Student: The target is Carrier domain-containing protein: MDKAAFFAAIAEILEVDGSGLTGEENVRDIGNWDSLSVISFVAMVDSDLGRIVDGEKLKSAVTLNDLAAVAGL

The starting nanobody, numbered sequentially like the target, is: QLQLVESGGGLVQAGGSMRLSCAASRNIGDLALGWHRQAPGKQRELVAKIHRDRTYYADSVKGRFTISRDNTKNTVYLQMNSLKVEDTAVYYCAALDLSEMKLYWGQGTQVTVSS

Tutor: All structures and binding changes here are computed predictions, not observations.

Student: True or false: the L33V/E100T/M101L design binds less tightly than the starting nanobody.

Tutor: False; it is predicted to bind more tightly and becomes the current lead. In CDR3, Leu101 keeps methionine's contacts with target Gly55, Leu58 and Lys59 but loses Val38. Binder positions 33 and 100 still only graze target Ile39 and Gly55, respectively. These contacts don't explain the gain.

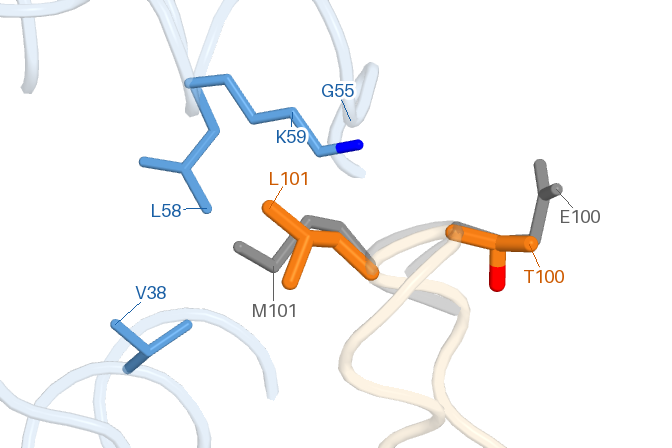
M101L and E100T beside target Val38, Gly55, Leu58 and Lys59, with old side chains gray, new ones orange and target residues blue. These views use one predicted model apiece and draw its polar contacts as dashes; the description keeps to bonds found in a majority of the models.

Student: What does A32W/L96Q/L101Y do to binding?

Tutor: It greatly weakens predicted binding, leaving no reliable pose. In the current lead, Ala32 in CDR1 touches target Ile39, and Leu96 in CDR3 covers target Val38, Ile39 and Val42. Added bulk or polarity may suit this hydrophobic patch poorly, but no single mutation can be blamed.

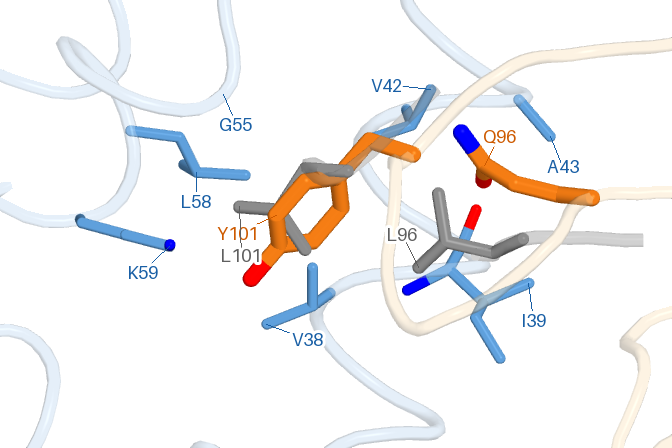
L101Y and L96Q with target Val38, Ile39, Val42 and Leu58.

Student: How does A94W/L101Q/L103V alter recognition of the target?

Tutor: Predicted recognition worsens sharply, and the new contacts are uncertain. Binder Leu103 normally lies against target Val42, Ala43 and Asp46, while binder Ala94 skims target Ile39. Shortening one CDR3 leucine and making another polar may cost packing, and tryptophan may not fit.

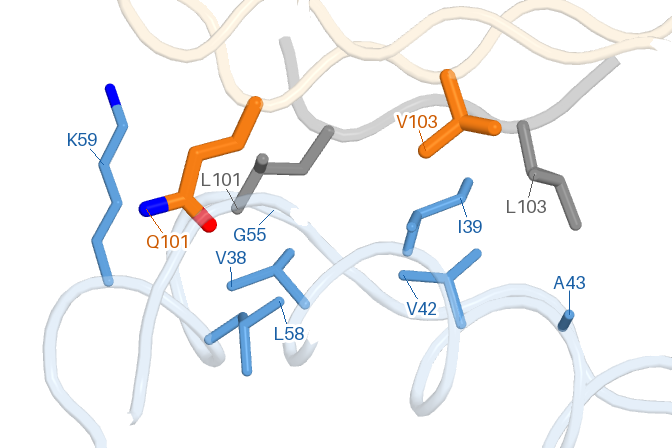
L101Q and L103V with target Val42, Ala43, Leu58 and Lys59.

Student: True or false: G34Q/A94L/L103W binds less tightly than the current lead.

Tutor: True, far less tightly in the prediction, with no dependable placement. Binder Gly34 and Ala94 are small residues at the fringe of target Ile39. All three mutations add bulk, so crowding is plausible.

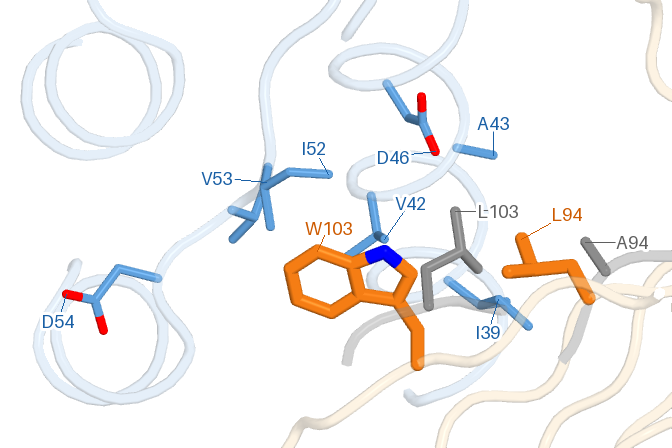
L103W and A94L with target Ile39, Val42, Ala43 and Asp46.

Student: What does Y56K do to binding?

Tutor: It strengthens predicted binding and joins the current lead. The CDR2 tyrosine rests against target Glu15. Lysine keeps that contact, adds a salt bridge to it and reaches target Leu36. Its positive tip probably complements the acid while its carbon chain meets the leucine.

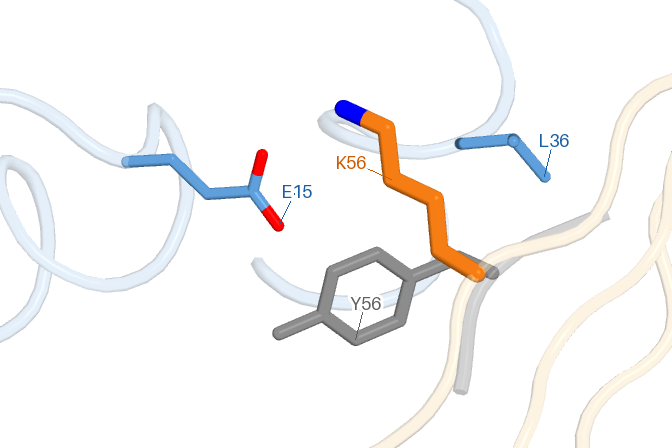
Y56K with target Glu15 and Leu36.

Student: How does K49F alter recognition?

Tutor: Modelled recognition becomes much worse. Lys49 in CDR2 touches target Leu36 and hydrogen-bonds to its backbone and to target Ser40. Phenylalanine contacts target Ser35, Leu36 and Ile39 but makes neither bond, and binder Ala32, His51 and Leu96 each lose some packing. New hydrophobic contact apparently cannot replace those interactions.

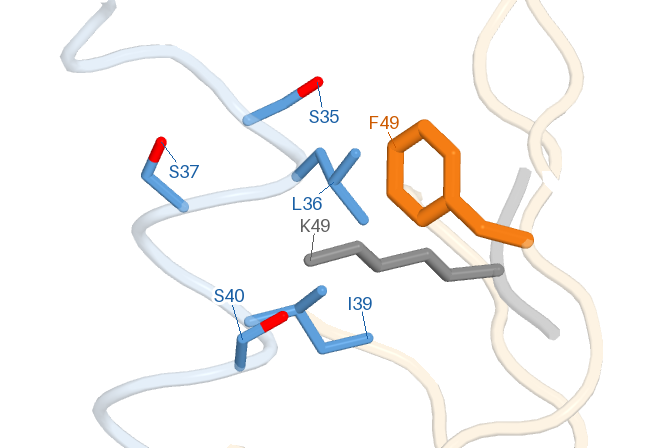
K49F with target Ser35, Leu36, Ile39 and Ser40.

Student: True or false: L101M loosens binding relative to the current lead.

Tutor: False; predicted binding is roughly equal, and Leu101 stays. Methionine regains target Val38 without evident benefit, so either hydrophobic side chain seems adequate. This suggests that the first design's gain owes more to L33V, E100T or both.

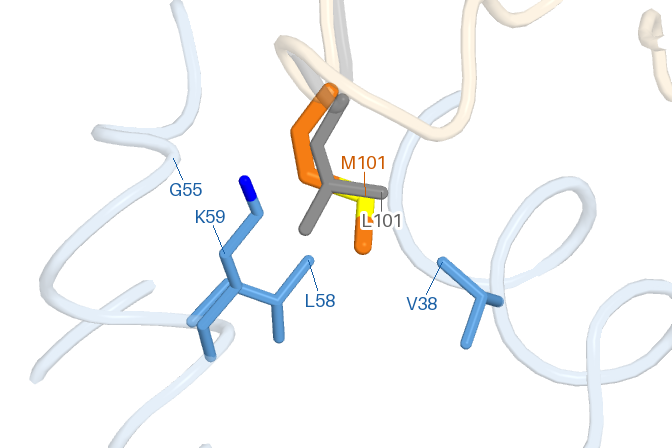
L101M with target Val38, Gly55, Leu58 and Lys59.

Student: What does A32Y/K49S/K56R do to binding?

Tutor: Predicted binding falls steeply, and no trustworthy pose emerges. Arginine retains the positive charge that suits target Glu15, but serine may be too short for binder Lys49's hydrogen bonds, and tyrosine may crowd target Ile39.

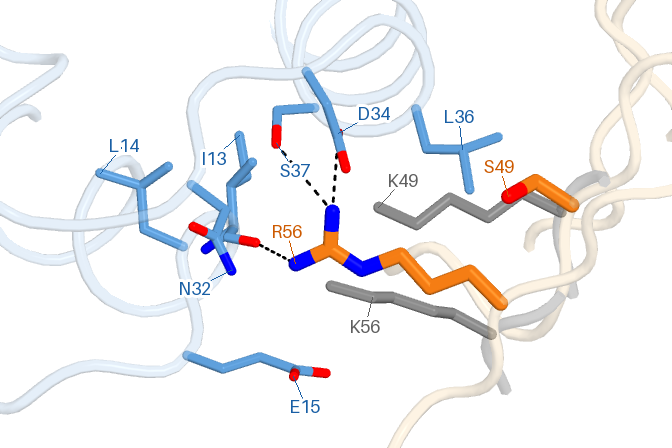
K56R and K49S with target Glu15, Asp34 and Leu36.

Student: How does A32W/R54I/L96W affect recognition?

Tutor: It is predicted to worsen greatly, with the binder's placement unresolved. Arg54 in CDR2 has a salt bridge to target Asp34 and a hydrogen bond to target Ser35, which isoleucine's side chain cannot supply. Two tryptophans may also overfill the space around target Ile39.

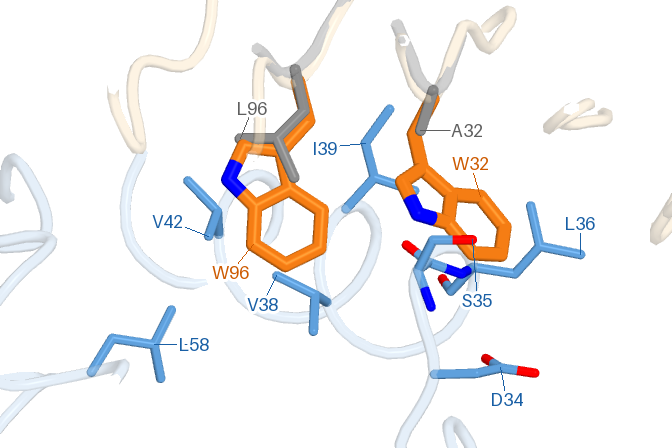
L96W and A32W, laid onto the earlier design's pose, with target Val38, Ile39 and Val42.

Student: True or false: A32V/K49Y/A95S binds less tightly than the current lead.

Tutor: True, by a wide predicted margin. Binder Tyr49 touches target Ile39 and Ser40 without lysine's hydrogen bonds, and binder Lys56 trades its salt bridge to target Glu15 for a hydrogen bond to the target's Ile13 backbone. Binder Val32 adds contact with target Ser35, while binder position 95 stays peripheral. The lost polar interactions may outweigh the additions.

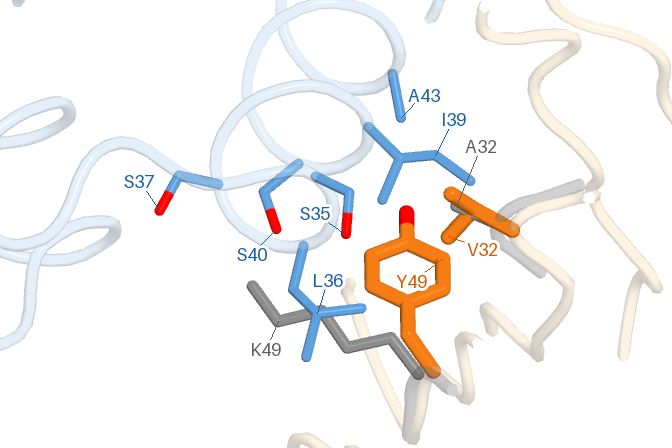
K49Y and A32V with target Ser35, Leu36, Ile39 and Ser40.

Student: What does G34V/K49M/L96K do to binding?

Tutor: It severely weakens computed binding, and the pose is uncertain. Methionine lacks the amino group that bonds to target Leu36 and Ser40, Lys96 would bring a binder charge to the hydrophobic patch, and valine adds bulk in CDR1. Any of these could contribute.

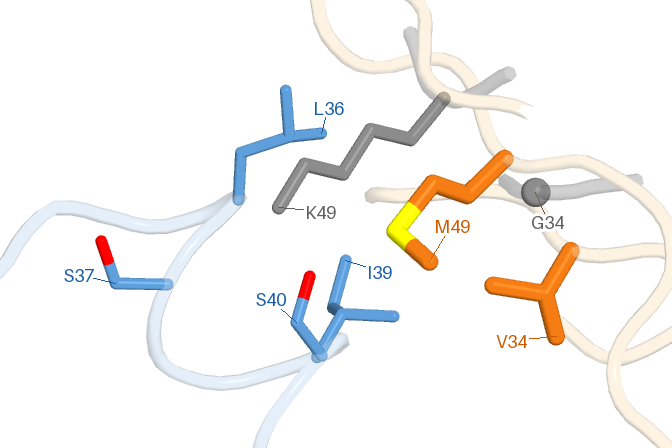
K49M and G34V with target Leu36, Ile39 and Ser40.

Student: How does H51N/K56Y/A95T change recognition?

Tutor: Predicted recognition deteriorates badly, without a credible pose. His51 in CDR2 hydrogen-bonds to target Ser35 and sits against it and Leu36. Asparagine may not reproduce that fit, and tyrosine gives up the charge facing target Glu15. The part played by A95T, at the interface's edge, is unclear.

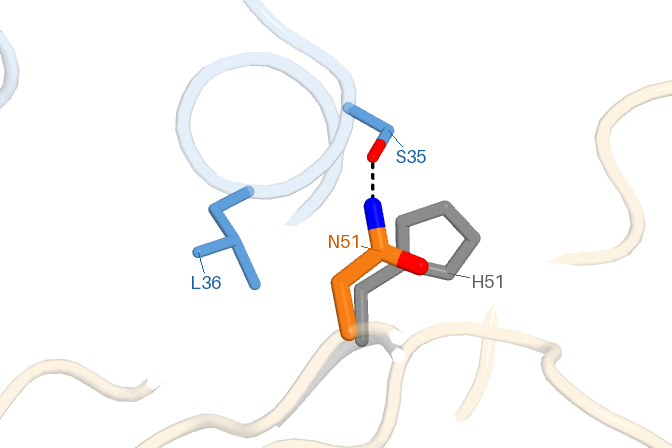
H51N with target Ser35 and Leu36.

Student: True or false: V33N binds less tightly than the current lead.

Tutor: False; expected binding is similar, so Val33 stays. Either residue at this CDR1 position only brushes target Ile39, which may be why polarity is tolerated. Binder Lys49 gains contact with that isoleucine, to no clear effect.

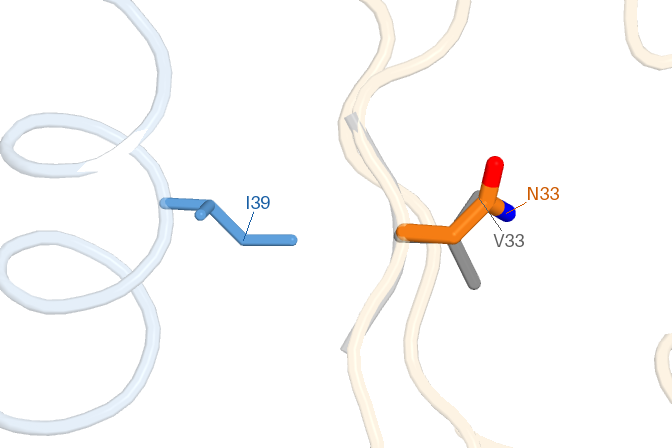
V33N with target Ile39.

Student: What does R52E do to binding?

Tutor: Nothing notable; predicted binding holds steady and the mutation is not kept. Neither side chain at this CDR2 position makes lasting target contact, probably explaining why reversing the charge matters so little.

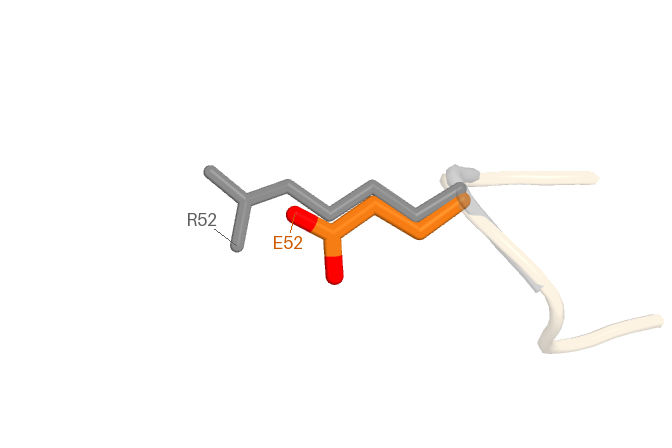
R52E, with no target residue close enough to draw.

Student: How does G29A/R52Y/L101M alter recognition?

Tutor: Predicted recognition is essentially unchanged, and the current lead stands. Binder positions 29 and 52 have no consistent target contact before or after, and methionine again just adds target Val38.

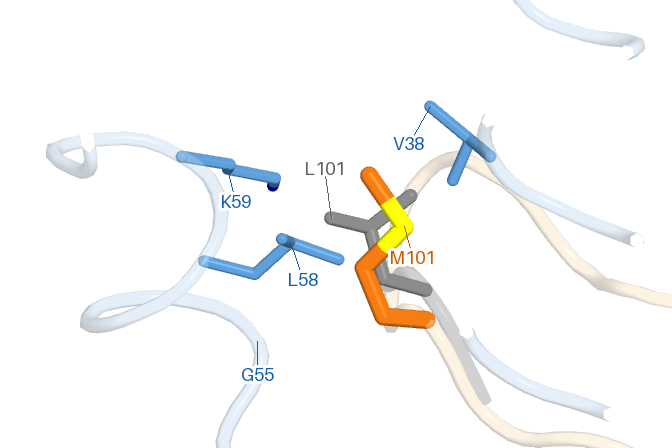
L101M with target Val38, Gly55, Leu58 and Lys59.

Student: True or false: R52E/S99D/L101M weakens the current lead's hold.

Tutor: False; computed binding is about equal, so nothing carries forward. R52E and L101M behave as before. Ser99 in CDR3 hydrogen-bonds to target Lys59 through its own backbone, and aspartate keeps that bond without adding a salt bridge.

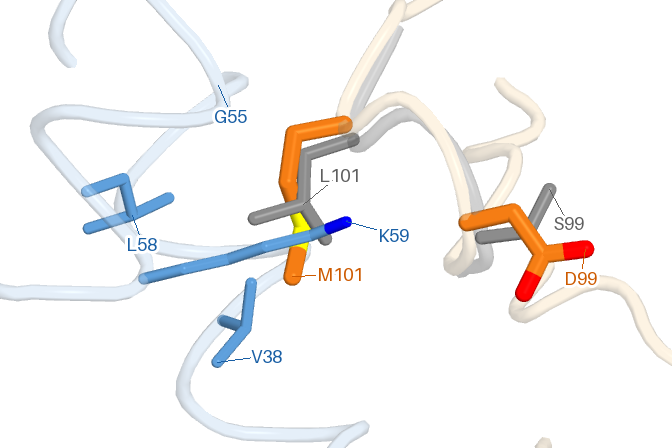
L101M and S99D with target Val38, Gly55, Leu58 and Lys59.

Student: What does G29A/S99D/L101M do to binding?

Tutor: Predicted binding holds level, and the current lead remains. Binder Ala29 stays off the interface, the backbone bond to target Lys59 survives, and methionine reaches target Val38. A backbone interaction plausibly leaves some freedom in the side chain.

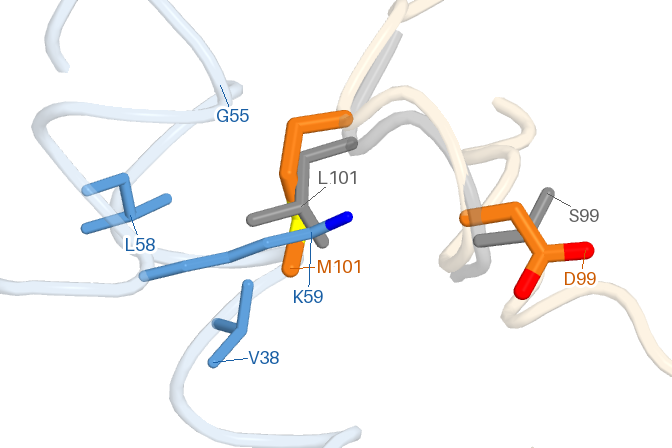
L101M and S99D beside target Val38, Leu58 and Lys59.

Student: How does T55I/S99N/L103D alter recognition?

Tutor: It worsens greatly in the prediction, with no settled pose. Binder Thr55 hardly meets target Leu36, and binder Ser99 uses its backbone. Aspartate at 103 would put negative charge beside target Val42 and Asp46, a likely mismatch, though its effect is not isolated.

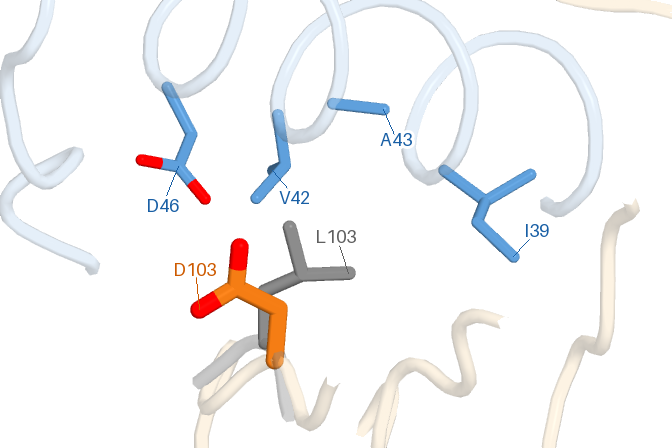
L103D with target Ile39, Val42, Ala43 and Asp46.

Student: True or false: K49Y alone binds less tightly than the current lead.

Tutor: True; predicted binding is far weaker. Tyrosine meets target Ile39 and Ser40 but loses lysine's hydrogen bonds. Binder His51 also loses target Leu36, and binder Lys56 its salt bridge. K49Y thus suffices for a loss like that of A32V/K49Y/A95S, perhaps because a ring here unsettles neighbouring CDR2 contacts.

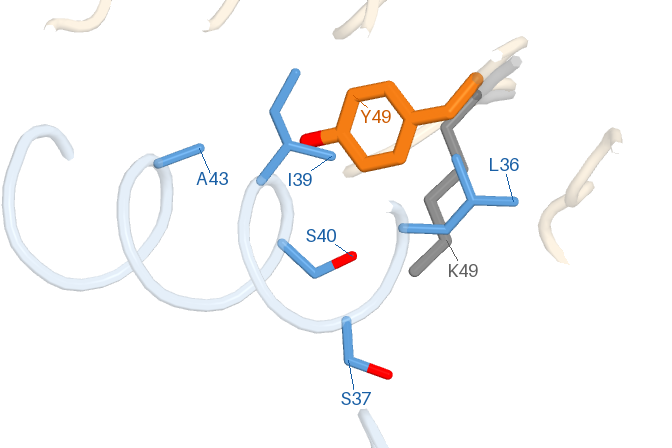
K49Y with target Leu36, Ile39 and Ser40.

Student: Which design is best overall?

Tutor: L33V/Y56K/E100T/M101L, which has a confidently modelled interface and far better predicted binding than the start: QLQLVESGGGLVQAGGSMRLSCAASRNIGDLAVGWHRQAPGKQRELVAKIHRDRTKYADSVKGRFTISRDNTKNTVYLQMNSLKVEDTAVYYCAALDLSTLKLYWGQGTQVTVSS

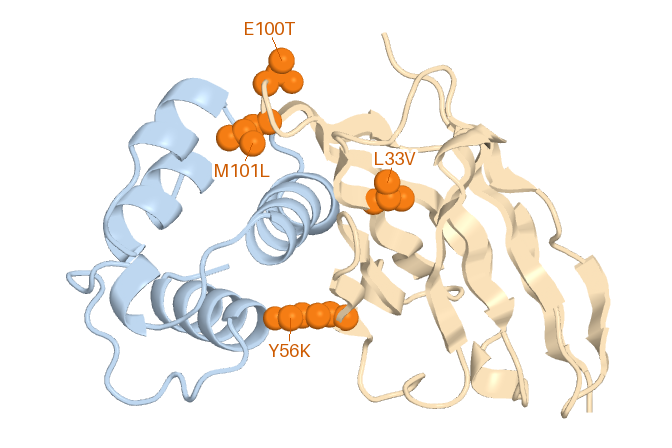
The final complex, with the target pale blue, the binder pale orange and side chains that differ from the start as orange spheres.

Student: What does this target want from a binder?

Tutor: The predictions favor a polar, positively charged CDR2. Binder Lys56 and Arg54 pair with target Glu15 and Asp34, binder His51 bonds to target Ser35, and binder Lys49 bonds to target Ser40 and the Leu36 backbone. Single mutations support the two lysines most directly.

They also favor moderately sized hydrophobic residues in CDR3: Leu96 and Leu103 along the target helix from Val38 to Asp46, and leucine or methionine at 101 against target Leu58. Framework Trp105, never varied, hydrogen-bonds to target Asp46. Binder positions 29, 33, 52 and 99 tolerate some change.

The predictions argue most clearly against aromatic replacements for binder Lys49. More tentatively, since those mutations come in combinations, they disfavor bulk at binder positions 32, 34 and 94, and polar, charged or oversized residues at 96 and 103.